# Shaping a nanobody against an Arachnia acyl carrier protein

The starting design was a 124-residue nanobody aimed at an acyl carrier protein from Arachnia, possibly one domain of a larger protein. All structures and binding changes described here are computational predictions, not experimental observations.

Target: MDVEMVETALIDHLVETYLDGDKDGLTPETPLLELNILDSVEILSVVRFIHDRFGKAVPLTRVVPENFSTVRRIRDIILEGEEENR

Starting nanobody: QVQLQESGGGLVQAGDSLRLSCAASGRTRGIAIMGWFRQAPGKEREFVAGINTFRGTTHYADFVKGRFTISRDNVKNTVYLQMNSLKPEDTAVYYCAATRNPNARFREEDFKYWGQGTQVTVSS

Co-folded model of the target and the binder:
Amino acid sequence: MDVEMVETALIDHLVETYLDGDKDGLTPETPLLELNILDSVEILSVVRFIHDRFGKAVPLTRVVPENFSTVRRIRDIILEGEEENR
Amino acid sequence: QVQLQESGGGLVQAGDSLRLSCAASGRTRGIAIMGWFRQAPGKEREFVAGINTFRGTTHYADFVKGRFTISRDNVKNTVYLQMNSLKPEDTAVYYCAATRNPNARFREEDFKYWGQGTQVTVSS
């Protein structure tokens, strides 16, 4: 998968779902949890989006706030060559 | 849709203090910077002060020279502008502004959401 394609898909999803369509200022480095763009419950919705859009099953051991703190961190999970755990 | 509501404007004498408030409501998720601009009659709107909502760092226009302080209620989407040692040249409509861009450079075009403004009049 292409890095830019993954980042664009993630940003588009977050913008449509949480930011009222407002793309201005959302970058791969935007601190999603600090800005309250995502909360801990919404991380699970993102995991479902990753599965539905990219066909990737995120291992439960990777479902932690640190890995969902930015679009870049989420992208890194998606682009890992293989699942880390179950 | 973000709504910004300013309050606290009014008529004061030179040397007085005044505290402005701006409450954000609606879809406030992801607002990264809130700040204040002002516009005097016949002049362009100019930056006054800004605050990063997630790090608390502040930025001020040079003309403030320590007279104004911006602060934020950490629990609410509300910012304050404490204005001390007011001068007649501070007379303006003061606008609250917000952006989701954490890297905004504090120019008018960097802010997407605007309040309707509150009048501050400083008599000599």

Residues are numbered sequentially along each chain, not by an antibody scheme.

The nanobody initially sat across two target patches. At an acidic loop, binder Q1 and R27 met target D20, while CDR3 residues R100, K112 and Y113 converged on target D22. At the second patch, binder R29 formed a salt bridge with target E42, and binder G30, A32 and F54 gathered around target L35.

Each candidate was built on the best design so far, called the reference, and compared with it. Replacements always refer to the binder.

## 1. F54V+P102L

In CDR2, F54 lay against target P31, E34 and L35; in CDR3, P102 only grazed target G25. The F54V+P102L variant showed improved predicted binding and became the reference.

V54 retained E34 and L35, while L102 took over the contact with P31. Two aliphatic side chains may cover this patch better than one ring, but neither replacement was tested alone.

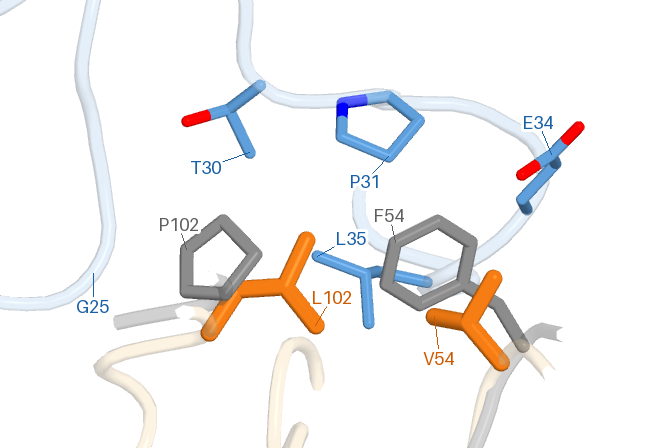
F54V+P102L near target P31, E34 and L35, with old side chains gray, new ones orange and target residues blue. Dashes in these pictures mark polar contacts in a single prediction; only those that persist from model to model count as bonds in the text.

## 2. R100Y

R100, in CDR3, touched target L19, D22 and G25 and formed a salt bridge with D22. The model indicated that R100Y would bind far more strongly, and it joined F54V+P102L in the reference.

Y100 rested against target D24, and its neighbors rearranged. Binder Q1 and R27 left target D20 for D22, with R27 also reaching L19; binder K112 and Y113 now engaged D24. Removing one of the positive charges crowded around D22 may have let the others find better partners.

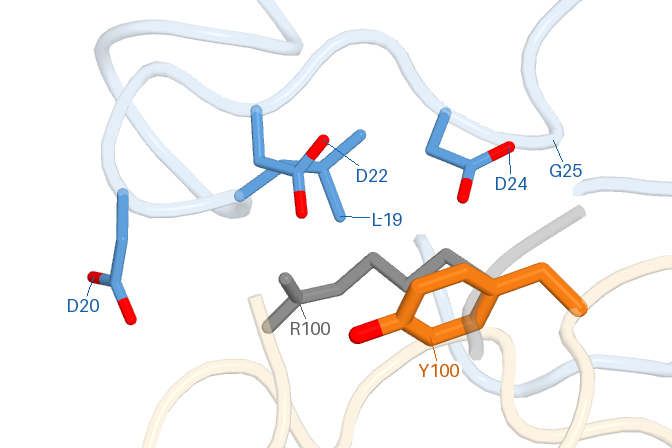
R100Y beside target L19, D22, D24 and G25.

## 3. R27N+I31V

In CDR1, R27 lay along target L19 and D22, paired with the D22 charge and hydrogen-bonded to the backbones of D22 and D24. I31 brushed target L35. Against the reference, R27N+I31V lost heavily on predicted affinity.

N27 hydrogen-bonded to target D20 and the Y18 backbone instead, while V31 stayed marginal. Short, neutral asparagine cannot reproduce arginine's network, a likely cause, although I31V may have contributed.

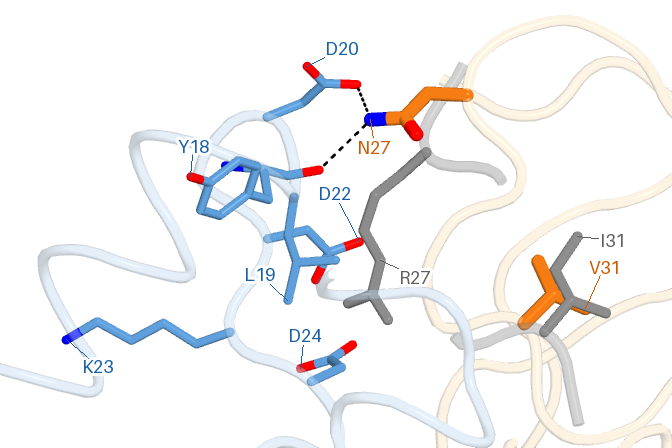
R27N+I31V with target Y18, L19, D20, D22 and D24.

## 4. Y113L

Y113, in CDR3, hydrogen-bonded to target D24. In the model, Y113L seemed to hurt binding badly.

L113 found no stable partner, and binder Q1 lost its backbone hydrogen bond to target D22. Leucine has no hydroxyl to offer an aspartate, which probably explains the cost.

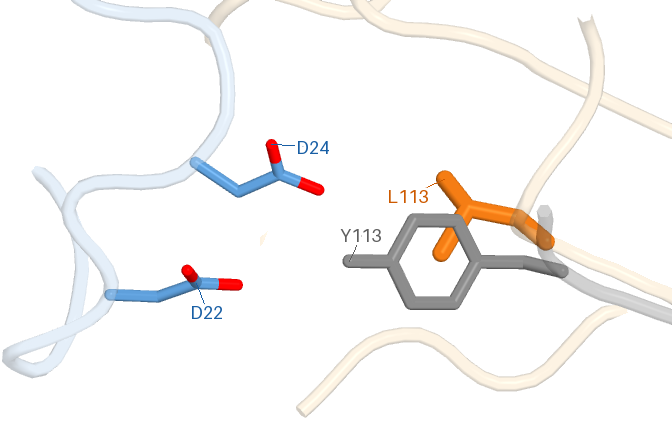
Y113L near target D22 and D24.

## 5. V54Y+Y113M

V54 sat against target E34 and L35, and Y113 supplied its hydrogen bond to target D24. The V54Y+Y113M form was predicted to grip the target much less tightly.

Y54 kept the same partners, but M113 made no lasting contact and binder Q1 and R27 lost contacts with target D22. The resemblance to Y113L points toward position 113, leaving the effect of V54Y unresolved.

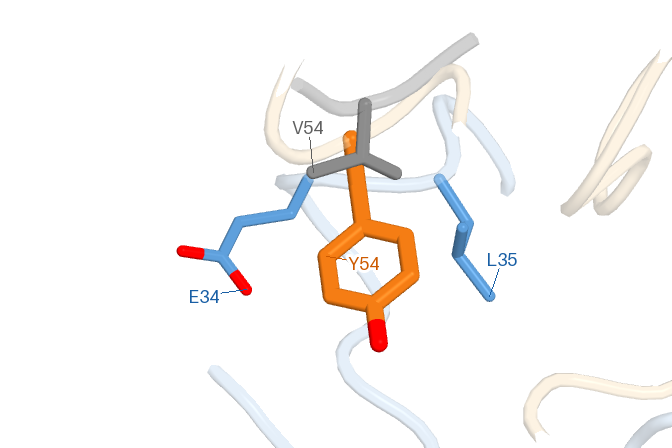
V54Y beside target E34 and L35.

## 6. R29S+R55L

R29, in CDR1, stretched across target Y18, L19, N36 and I37, hydrogen-bonding to the I37 backbone and pairing with E42. R55, in CDR2, skimmed target E34. The binder with R29S+R55L was expected to bind far less avidly than the reference.

The model could not place it reliably. Serine lacks arginine's reach and charge, making R29S the likelier culprit, though both replacements removed positive charge facing an acidic target.

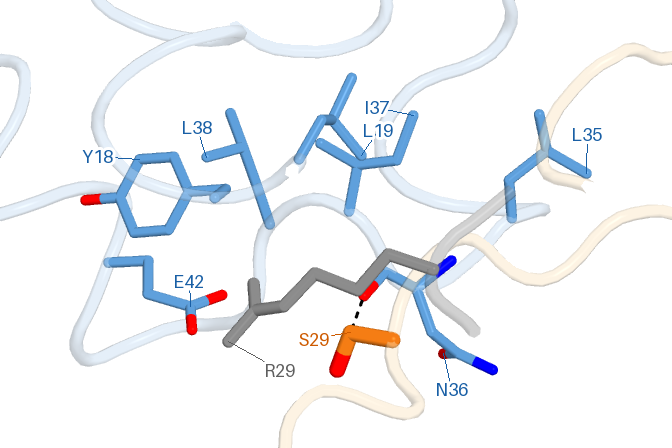
R29S with target Y18, L19, N36, I37 and E42.

## 7. R27H

Here R27, with its salt bridge to target D22 and bonds to the loop backbone, was replaced alone. The R27H variant showed sharply reduced predicted binding.

No dependable binding arrangement emerged. Histidine can donate hydrogen bonds, but it is shorter and mostly uncharged at neutral pH, so it probably could not hold the loop in the same way.

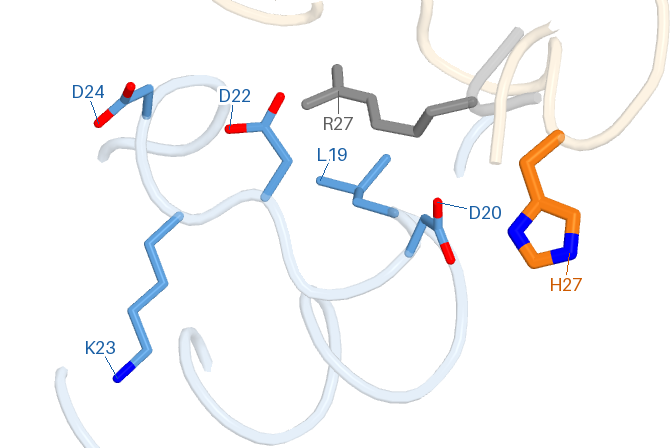
R27H near target L19, D22 and D24.

## 8. Y100G

Y100 leaned on target D24. The calculation suggested much weaker binding for Y100G than for the reference.

G100 made a backbone hydrogen bond to D24, but binder Q1 and R27 lost their hydrogen bonds to target D22. Simply removing the original arginine was therefore not enough: the tyrosine ring may help position the loop for its neighbors.

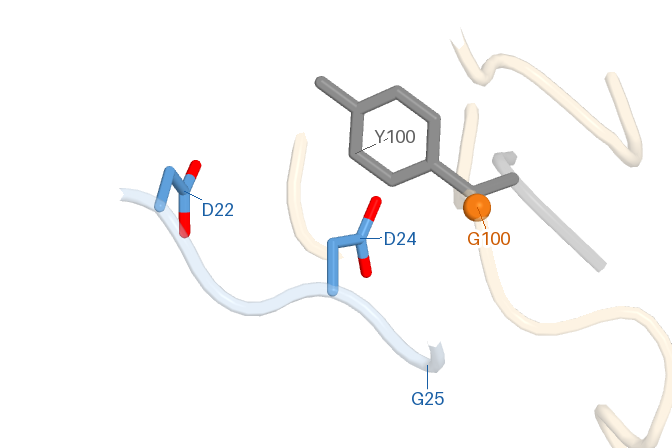
Y100G beside target D22, D24 and G25.

## 9. R27T+K112R

R27 formed a salt bridge with target D22, and K112, in CDR3, formed one with target D24. On computed affinity, R27T+K112R fell far behind the reference.

Its position on the target was uncertain. Threonine's short, neutral side chain fits the pattern of earlier losses at position 27, but this pair could not separate the two effects.

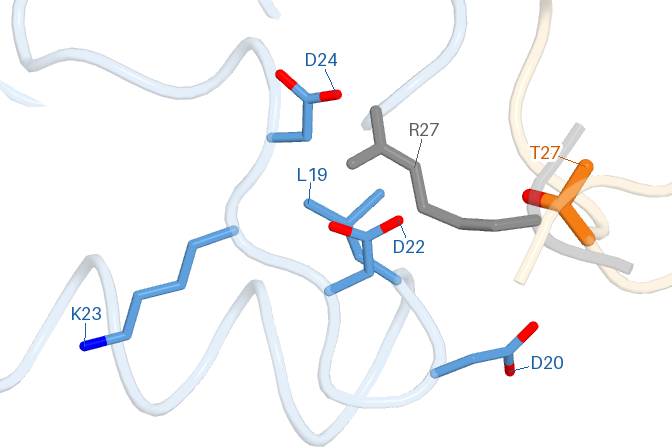
R27T near target L19, D22 and D24, with the variant laid onto the reference pose.

## 10. Y100L

This candidate exchanged the ring lying against target D24 for a branched aliphatic side chain. Y100L appeared to harm modelled binding severely.

L100 contacted target L19 and D22, much as the original arginine had. Binder R27 returned to target D20 and lost its hydrogen bond to the D22 backbone. Hydrophobic bulk alone apparently could not sustain the arrangement seen with tyrosine.

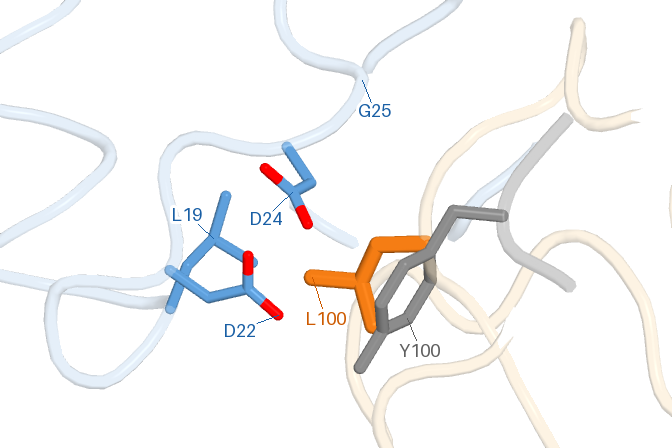
Y100L with target L19, D22, D24 and G25.

## 11. R27Y

R27 combined nonpolar contact with target L19 and polar bonds to target D22 and D24. The R27Y form was computed to hold the target far more loosely.

The model settled on no convincing complex. Tyrosine offers size and a hydrogen-bond donor, so the loss suggests that this site also needs arginine's charge, flexibility or multiple donors.

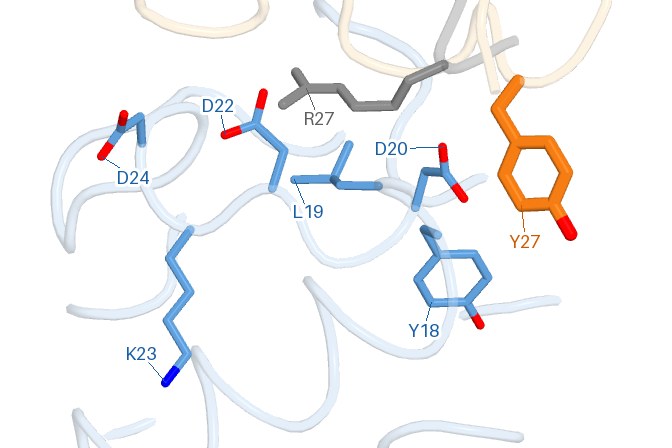
R27Y near target L19, D20, D22 and D24.

## 12. R29T

R29 spanned the surface from target Y18 and L19 to I37 and E42. With R29T, the binder was predicted to bind much less avidly.

Its placement was unreliable. This single replacement showed that position 29 mattered in its own right, probably because threonine can neither cover that distance nor form the salt bridge.

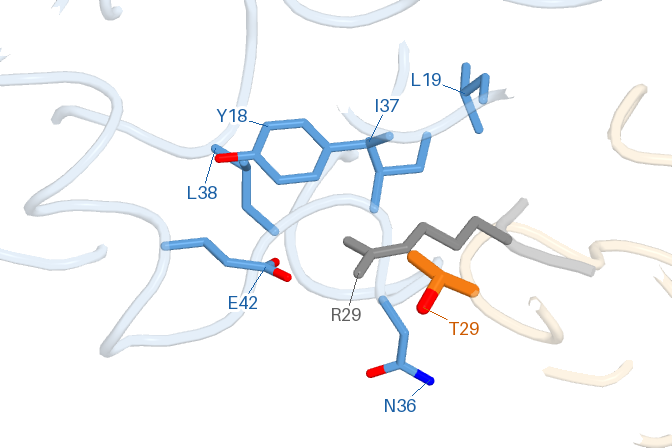
R29T with target Y18, L19, I37 and E42.

## 13. G26R+Y113L

G26, in CDR1, had only a glancing contact with target D20, while Y113 hydrogen-bonded to target D24. The G26R+Y113L variant showed greatly reduced binding in the prediction.

No trustworthy pose was available to inspect. Y113L had already been costly alone, and adding a positive charge near D20 did not rescue it. The separate effect of G26R remained unknown.

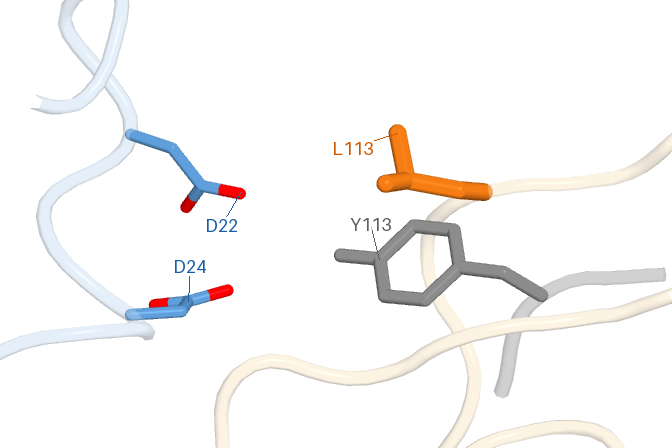
Y113L beside target D22 and D24.

## 14. R29V+K112N

R29 and K112 formed salt bridges with target E42 and D24, respectively. By the model's estimate, R29V+K112N would bind far more weakly than the reference.

V29 still touched target L19 and I37, but N112 had no persistent contact, and binder G30 lost its backbone hydrogen bond to target L35. The remaining nonpolar contacts apparently could not compensate for losing both charge pairs.

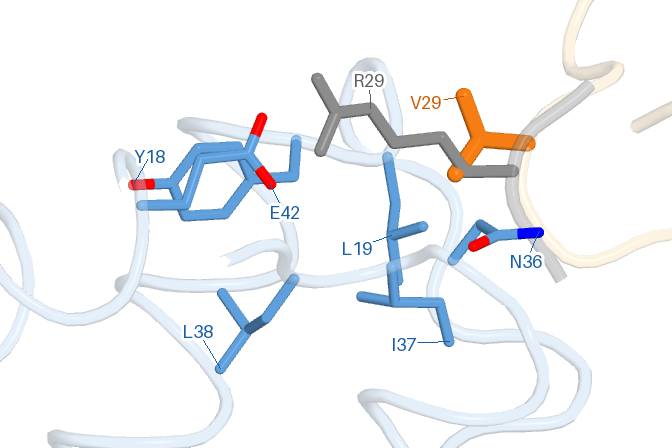
R29V near target Y18, L19, I37 and E42.

## 15. K112R

This replacement kept the positive charge that K112 presented to target D24. Against the reference, K112R lost by a wide margin on predicted affinity.

R112 paired with target D22 instead, and binder R27 gained contact with target D20. The switch may have crowded D22 again while depriving D24 of a counter-charge, though the contacts do not fully explain so large a loss.

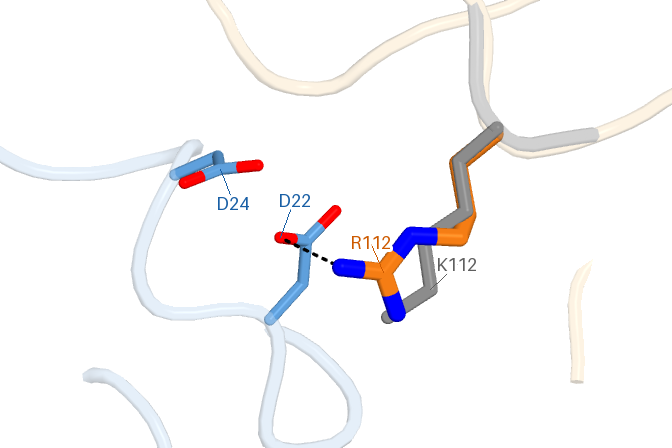
K112R with target D22 and D24, the reference binder laid onto the new pose.

## 16. G30K

G30, in CDR1, made a backbone-to-backbone hydrogen bond with target L35. G30K looked strongly detrimental to predicted binding.

The complex could not be modelled with confidence. Glycine allows close approach and unusual backbone angles, and lysine may have interfered with either.

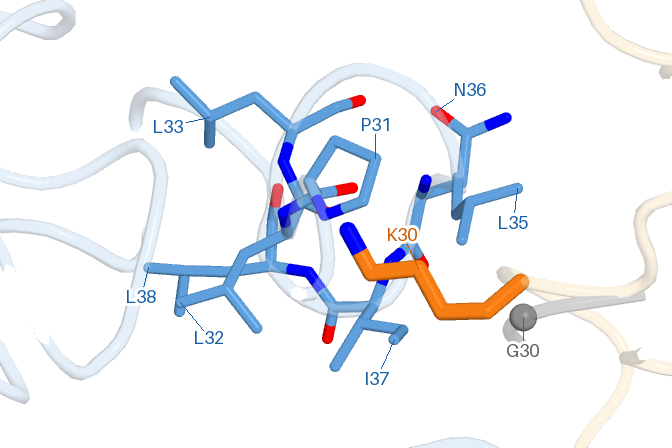
G30K near target L35, N36 and I37, with the variant laid onto the reference pose.

## The resulting design

The best design was candidate 2, carrying F54V+R100Y+P102L. Its predicted binding was far better than that of the start, although confidence in its interface was only moderate.

Final nanobody: QVQLQESGGGLVQAGDSLRLSCAASGRTRGIAIMGWFRQAPGKEREFVAGINTVRGTTHYADFVKGRFTISRDNVKNTVYLQMNSLKPEDTAVYYCAATYNLNARFREEDFKYWGQGTQVTVSS

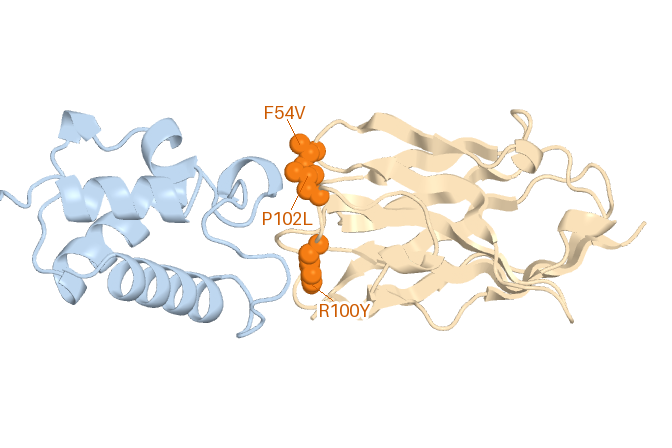
The final complex, with the target pale blue, the binder pale orange and the side chains changed by F54V+R100Y+P102L as orange spheres.

## What this target wants

At the acidic loop, the predictions favor a precise division of labor. Binder R27 holds target D22 and the nearby backbone. Target D24 takes a salt bridge from binder K112, a hydrogen bond from Y113 and contact with the Y100 ring.

At the second patch, they favor long, positive R29 reaching target I37 and E42, with glycine at position 30 meeting the L35 backbone. Aliphatic V54, against target E34 and L35, and L102 are supported only as a pair.

The predictions argue against shortening or neutralizing either CDR1 arginine at 27 or 29, adding bulk at 30, or putting nonpolar side chains at 113. They also discourage glycine or leucine at 100, and arginine at 100 or 112: on this acidic surface, where a positive charge lands appears to matter more than how many the binder carries.